# Mutating a minibinder against a Streptomyces cupin protein

The target was a cupin domain-containing protein from Streptomyces.

Target sequence: MPYLAQPDQQQTLEWLHGGLFTILLDSQATEGQLTIGRFDVPKDEAPPFHMHTREDEVFLLLKGEALVWVGDERHELSEGGIVYLPRNLPHSYRITSERADLLLMTTPGGIEEMFRHAGRDITTPRPEGFEITKERLTEAAALRGNVLLGPPR

Starting binder sequence: MKELVLKFLKKYGKYNQDEEHKEEAVDYKKEAAEQLGDEEAVEAFNSLSIEELVELYEEALNQ

Predicted complex (target, then binder):
């Protein structure tokens, strides 16, 4: 079935430390085959070192600059750059520009369940002291077989 | 038991961390072994002290 969602029909979640994640293409719309989301994130935003056991992942850097670690190797990702991260491959990144705008694409879909579990829908009141703790992130990652392997760097 | 931990760390642990976070990195690896269902690794991690685990983590990074 075709799918169309204008910006006011898209869900945006608070993510990590002041970042935003917008679900552009929900996996339900693609019968589980594809998820697309978009990060709007500040300098120094970095997830834990991790790997996906169920999804292959693509990042496309629409604006900004980042460092990407793929296994043992550190790489610079510049504006317009793309990186492909197959499942079971440990990786991490860190935003080095003032802001970054990235597309996240995964096959199969479903990773949005993790973001919905740990993140906060920006249309809801922010709880006092809200924080995406390691414990909260670990619970959310486990829902999708996302394995956390080390602290952010 | 040490060899099983070292094997696990070498497989998943090549990403280097600064000196301040070694215990945290070990904790992540222990939790990862549990999530992956690697019962031998879990038993091995549980048989060693945090000090021993940090030493093994450092050894894995130098390989």
């Amino acid at each position: 079935m075709p799918y169309l969602a204008q910006p006011d029909q898209q869900q945006t979640l608070e993510w990590l430390h002041g970042g935003l994640f917008t679900i552009l293409l929900d996996s339900q719309a693609t019968e589980g085959q594809l998820t697309i989301g978009r990060f709007d994130v500040p300098k120094d935003e970095a997830p834990p070192f991790h790997m996906h056991t169920r999804e292959d992942e693509v990042f496309l850097l629409l604006k900004g600059e980042a460092l990407v670690w793929v296994g043992d190797e550190r790489h610079e990702l510049s504006e317009g750059g793309i990186v492909y991260l197959p499942r079971n491959l440990p990786h991490s990144y860190r935003i080095t520009s003032e802001r970054a705008d990235l597309l996240l694409m995964t096959t199969p879909g479903g990773i949005e369940e993790m973001f919905r579990h740990a993140g906060r829908d920006i249309t809801t009141p922010r709880p006092e002291g809200f924080e995406i703790t390691k414990e909260r992130l670990t619970e959310a990652a486990a829902l999708r077989g996302n394995v956390l392997l080390g602290p952010p760097r | 038991m040490k060899e099983l931990v070292l094997k696990f760390l070498k497989k998943y642990g090549k990403y280097n961390q600064d000196e301040e976070h070694k215990e945290e990195a070990v904790d992540y690896k222990k939790e990862a072994a549990e999530q992956l269902g690697d019962e031998e690794a879990v038993e091995a991690f549980n048989s060693l002290s945090i000090e021993e685990l940090v030493e093994l983590y450092e050894e894995a990074l130098n390989q």

All structures and binding changes described here were predicted by computation, and none was measured.

## 1. N16M

Binder Asn16, in a loop, only grazed target Arg153. The predicted verdict on N16M was a severely impaired binder, and the starting design remained the running best. The mutant could not be placed confidently on the target. So faint an original contact hardly explained this, although asparagine may have supported the loop's shape.

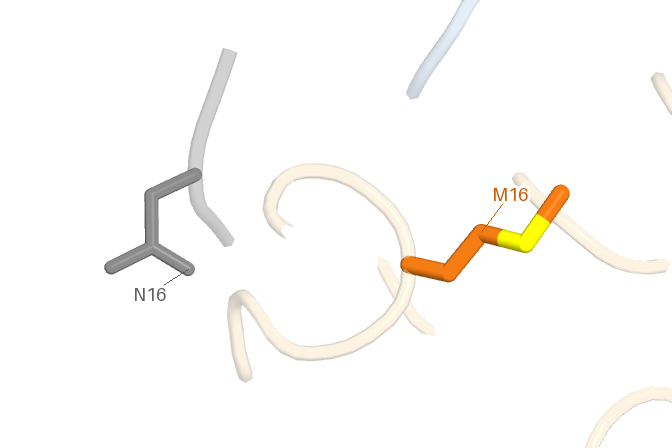
N16M laid onto the earlier design's pose, with the old side chain gray and the new one orange; target residues, blue in other close-ups, are too distant to appear. The close-ups each come from a single predicted structure, whose polar contacts are dashed; the description keeps to bonds found in a majority of the models.

## 2. K29R

Binder Lys29, in helix 2, lay against target Leu149 and hydrogen-bonded to its backbone. The K29R mutation boosted predicted affinity and was carried forward. Arg29 kept these interactions. Elsewhere, the backbone of binder Lys14 gained a hydrogen bond to target Asp72, while binder Tyr15 met target Gly150 and bonded to the Pro151 backbone. The benefit may therefore have come indirectly, through the loop.

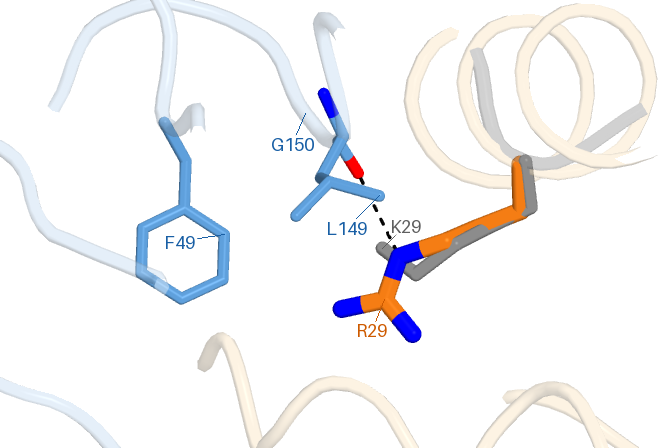
K29R with target Phe49, Leu149 and Gly150.

## 3. R29Q

Binder Arg29 both touched target Leu149 and bonded to its backbone. On this prediction, R29Q made binding stronger, and the mutant became the running best. Gln29 kept only the hydrogen bond, suggesting that a neutral amide sufficed here. Binder Tyr15 traded target Gly150 for Gly71, Asp72 and Pro90, and binder Lys14 lost its hold on target Asp72. The smaller side chain perhaps let the loop settle differently.

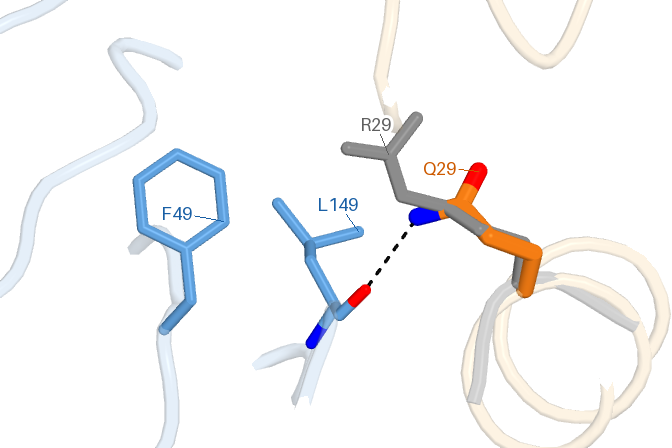
R29Q with target Phe49 and Leu149.

## 4. Q17Y

Gln17, in the binder's loop, just brushed target Arg153. Taken on its own, Q17Y appeared to disfavor binding in the model and was dropped. Tyr17 found no lasting partner, though binder Asn16 now rested against target Phe49 and Arg153. These contacts did not explain the decline.

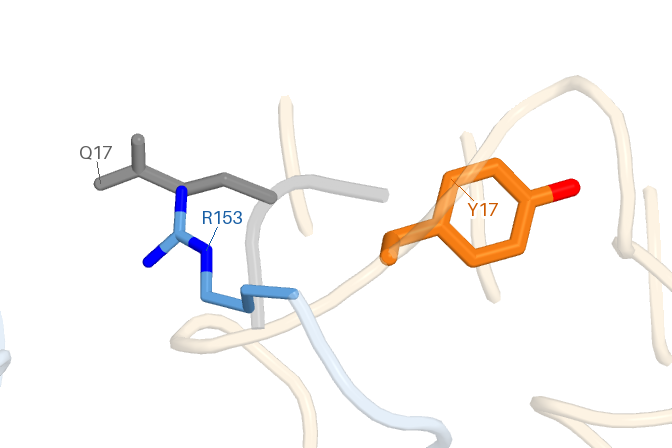
Q17Y with target Arg153.

## 5. Y12W, Y15L and Q17V

Binder Tyr12, in helix 1, touched target Met51 and Leu149. Binder Tyr15 lay against target Phe49, Gly71, Asp72 and Pro90, and its backbone bonded to target Arg153, which binder Gln17 only skimmed. With Y12W, Y15L and Q17V, the binder was expected to bind more strongly, and all three entered the running best.

Trp12 kept target Met51, Leu15 sat among the hydrophobic target residues Phe49, Pro90 and Leu149, and Val17 had no steady contact. Binder Asn16 gained packing against target Trp69, a backbone-to-backbone hydrogen bond with Gly71 and a bond to the Asp72 backbone. Removing the ring at position 15 may have made room for Asn16, but no single mutation could be credited.

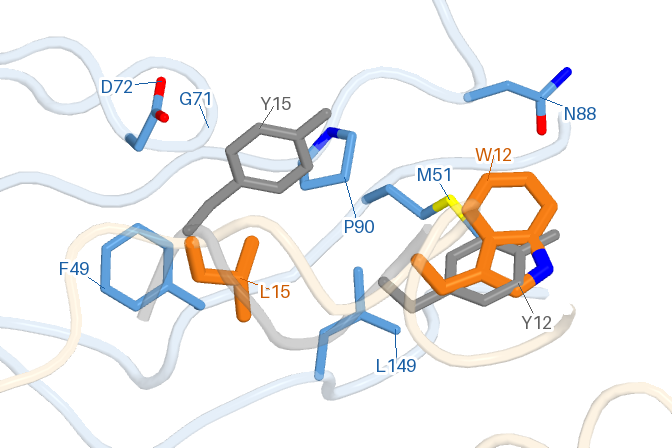
Y15L and Y12W with target Phe49, Met51, Gly71, Asp72, Pro90 and Leu149.

## 6. N16M

Binder Asn16 now touched target Trp69 and Asp72 and hydrogen-bonded with Gly71, Asp72 and Arg153. N16M appeared to impair modelled binding greatly and was discarded. Met16 lay against target Phe49 and Trp69 without those bonds. Methionine lacks asparagine's amide, and hydrophobic contact apparently could not replace its role in bonding or loop shape.

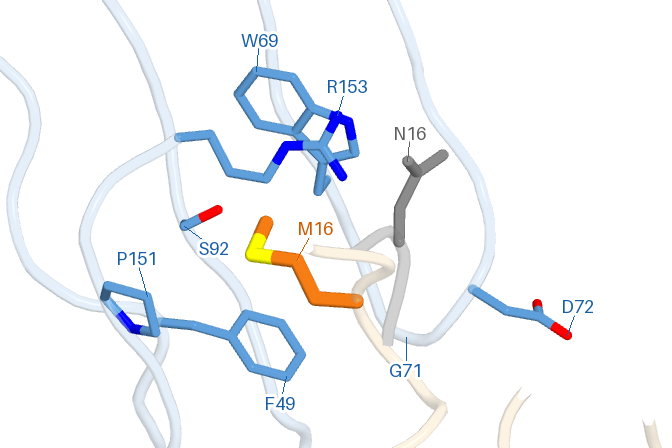
N16M with target Phe49, Trp69, Gly71, Asp72 and Arg153.

## 7. G13M, L15Y and N16Y

In the binder's loop, Gly13 had no stable target contact, Leu15 touched target Phe49, Pro90 and Leu149, and Asn16 bonded with target Gly71, Asp72 and Arg153. The computed verdict on G13M, L15Y and N16Y was an impaired binder, so the running best stood.

Met13 found no steady partner, Tyr15 met target Phe49, Gly71 and Pro90, and Tyr16 touched target Phe49 and Arg153 without hydrogen bonding. Salt bridges from binder Asp18 to target Arg153 and from binder Glu31 to target Lys134 disappeared. The added bulk may have shifted the binder, though blame could not be apportioned.

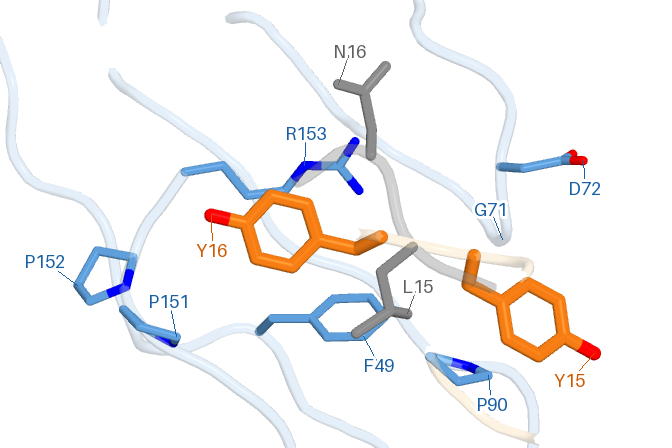
L15Y and N16Y with target Phe49, Gly71, Asp72, Pro90 and Arg153.

## 8. E24F, A25R and E31D

Along binder helix 2, Glu24 rested on target Pro151, Ala25 grazed target Leu149 and Pro151, and Glu31 formed a salt bridge with target Lys134. Together, E24F, A25R and E31D severely compromised predicted affinity and were rejected.

Phe24 and Arg25 both touched target Pro151, and Asp31 preserved the salt bridge. However, binder Leu15 left target Leu149, and binder Asn16 lost its bonds to the target backbone. The larger residues at 24 and 25 possibly disturbed the loop, but the mutations were not tested separately.

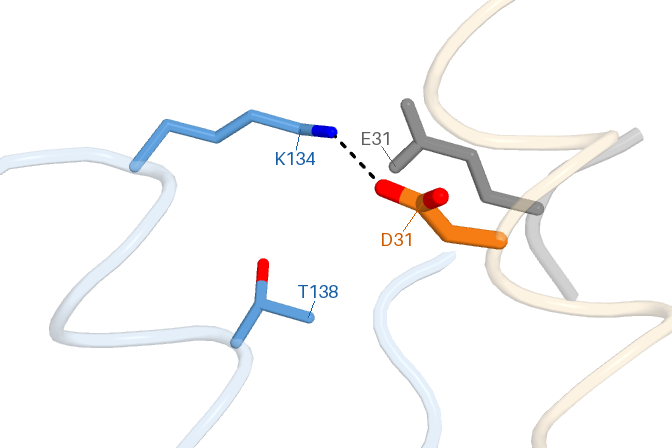
E31D with target Lys134 and Thr138.

## 9. N16I

Binder Asn16 tied the loop to target Gly71, Asp72 and Arg153 through hydrogen bonds. On this prediction, N16I made binding far weaker, and asparagine stayed. Ile16 lay against target Phe49, Leu149 and Gly150 instead, while binder Leu15 lost target Leu149 and binder Asp18 lost its salt bridge. As with methionine, a nonpolar side chain seemed to draw the loop away from its polar partners.

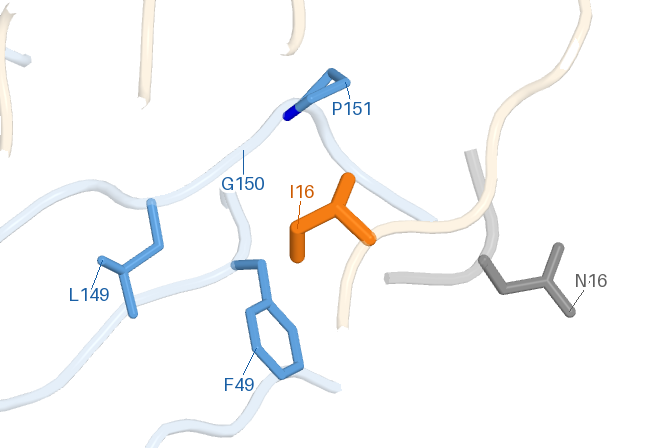
N16I, with the old binder laid onto the new pose, beside target Phe49, Leu149, Gly150 and Pro151.

## 10. L9F

Binder Leu9, in helix 1, made no persistent contact with the target. Taken on its own, L9F appeared to disfavor predicted binding and was not kept. Phe9 was similarly unengaged, yet binder Leu15 lost target Leu149, and binder Asn16 lost target Trp69 and its bond with Gly71. The ring may have altered the binder's own packing and so moved the loop.

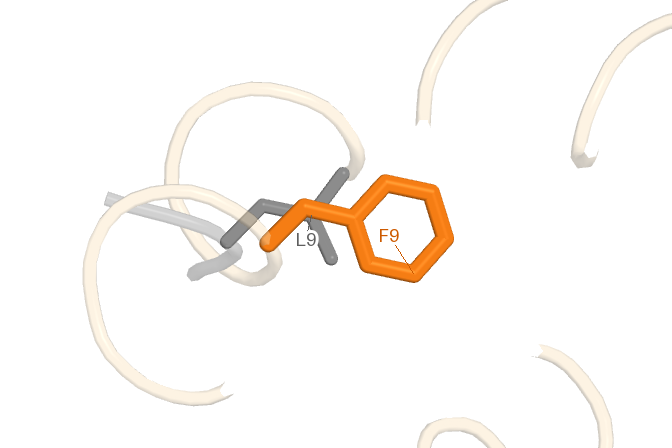
L9F, with no target residue near enough to show.

## 11. L15P, N16D and E24I

Binder Leu15 sat against target Phe49, Pro90 and Leu149, binder Asn16 bonded with target Gly71, Asp72 and Arg153, and binder Glu24 touched target Pro151. Carrying L15P, N16D and E24I, the binder was expected to bind much less strongly, and the running best was unchanged.

Pro15 met target Phe49, Gly150 and Arg153, and Ile24 kept target Pro151. Asp16 merely brushed target Arg153, whose salt bridge with binder Asp18 vanished. Proline restricts the backbone, and aspartate could have been repelled by target Asp72, but their effects could not be separated.

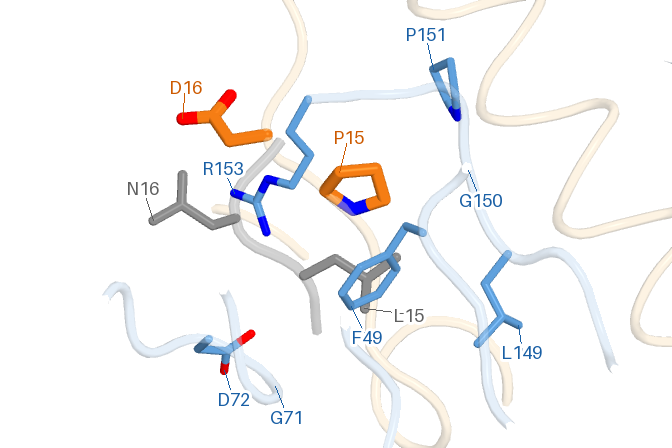
L15P and N16D with target Phe49, Gly71, Asp72, Gly150 and Arg153.

## 12. L36I

Binder Leu36, in helix 2, spanned target Met51 and Val147. L36I appeared to impair computed binding and was set aside. Ile36 reached only Val147. Binder Leu15 also moved from target Leu149 to Gly150 and Arg153, and binder Asn16 lost target Trp69 and Gly71. Isoleucine is similarly hydrophobic but branches nearer the backbone, so shape probably made the difference.

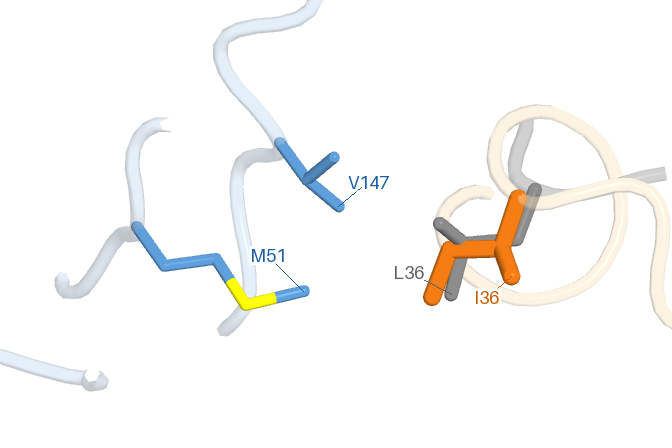
L36I with target Met51 and Val147.

## 13. L15Q

Binder Leu15 occupied the patch formed by target Phe49, Pro90 and Leu149. The predicted verdict on L15Q was a roughly equivalent binder, and the running best kept leucine. Gln15 touched target Phe49, Gly150 and Arg153 and hydrogen-bonded to the Pro151 backbone. Binder Asn16 lost target Trp69 and its bonds to the target backbone, but its own backbone gained a bond to target Asp72. The new polar contacts plausibly offset the losses.

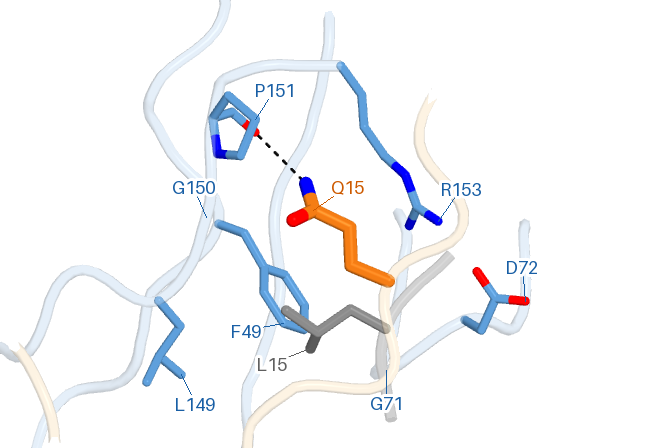
L15Q with target Phe49, Leu149, Gly150, Pro151 and Arg153.

## 14. K14Y, A25V and Y28V

Binder Lys14 lightly touched target Gly71 and Asp72, and binder Ala25 skimmed target Leu149 and Pro151. Binder Tyr28, in helix 2, nestled against target Pro48, Lys134 and the stretch from Leu148 to Pro151. K14Y, A25V and Y28V sharply compromised predicted affinity and were dropped. No reliable binding arrangement emerged. The loss of Tyr28's broad contact was the likeliest cause, though this mutant alone could not establish that.

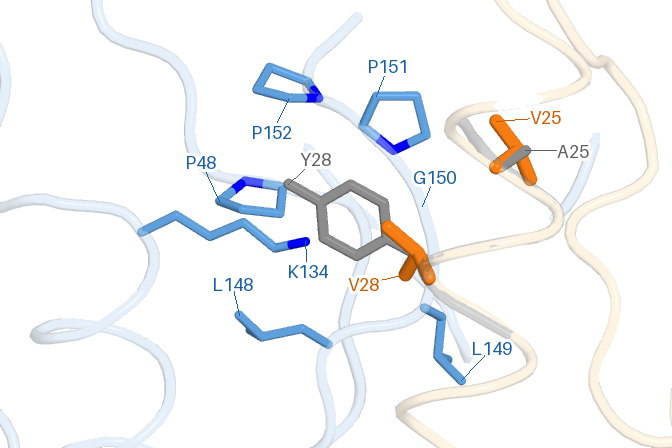
Y28V and A25V laid onto the earlier design's pose, with target Pro48, Lys134 and Leu148 through Pro152.

## 15. E24R

Binder Glu24 leaned on target Pro151. On this prediction, E24R made binding weaker, so glutamate was retained. Arg24 still touched Pro151, but binder Asn16 lost target Trp69 and its bonds to the Gly71 and Asp72 backbones. Reversing the charge may have unsettled the loop, since the local contact offered no explanation.

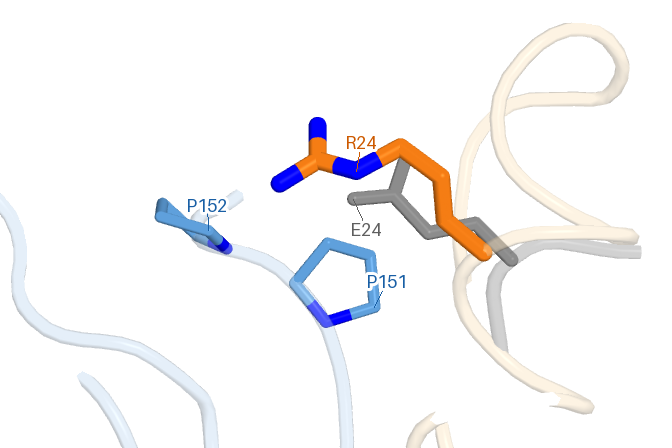
E24R with target Pro151 and Pro152.

## 16. Y28V

Binder Tyr28 covered target Pro48, Lys134 and Leu148 through Pro151. Taken on its own, Y28V appeared to disfavor modelled binding heavily and was rejected. The binder again had no dependable position on the target, so this mutation sufficed without K14Y or A25V. Valine was probably too short to cover the surface that the aromatic ring had reached.

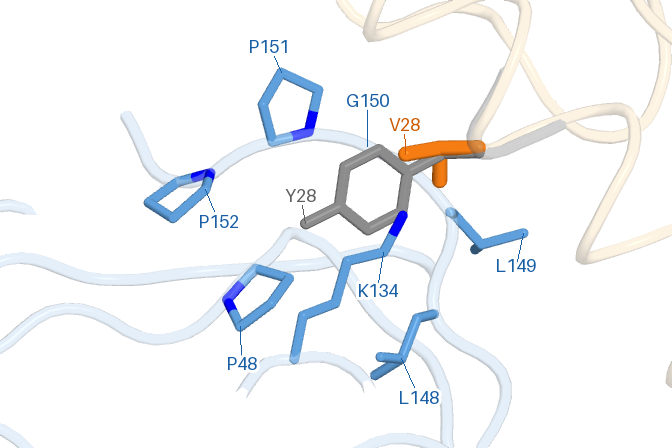
Y28V laid onto the earlier design's pose, with target Pro48, Lys134 and Leu148 through Pro152.

## What this target wants from a binder

The best design overall was mutant 5, which differed from the start by Y12W, Y15L, Q17V and K29Q. It was predicted to bind far better than the starting design, with a confidently modelled interface.

Final binder sequence: MKELVLKFLKKWGKLNVDEEHKEEAVDYQKEAAEQLGDEEAVEAFNSLSIEELVELYEEALNQ

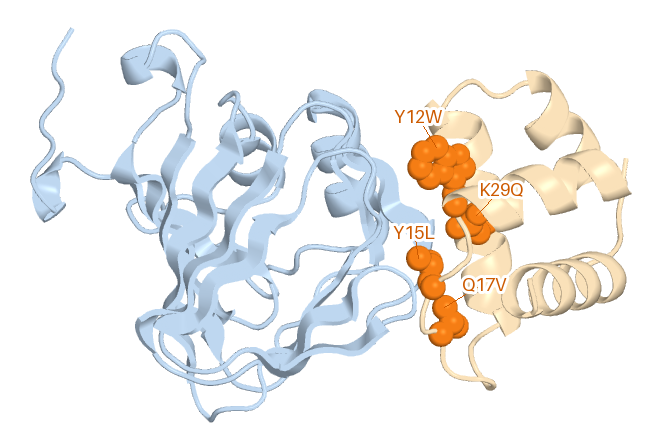
The final complex, with the target pale blue, the binder pale orange and side chains that differ from the start as orange spheres.

The predictions most clearly favored a broad aromatic side chain, tyrosine, at binder position 28 against target Leu148 through Pro151, and a small neutral amide, asparagine, at 16 beside target Gly71, Asp72 and Arg153. At binder position 29, glutamine was preferred to lysine or arginine as a partner for the target Leu149 backbone. Position 15 accepted leucine or glutamine against target Phe49.

Around these, the favored design covered target Met51 with hydrophobic Trp12 and Leu36, although tryptophan was never tested alone. Binder Gln35 bonded to the target Asn146 backbone, and acidic binder Asp18 and Glu31 paired with target Arg153 and Lys134, respectively.

The predictions argued against shrinking binder Tyr28 to valine, placing hydrophobic residues at 16, or using isoleucine at 36 or arginine at 24. They also disfavored the aromatic rings tried at 9 and 17, even though neither held a steady contact with the target.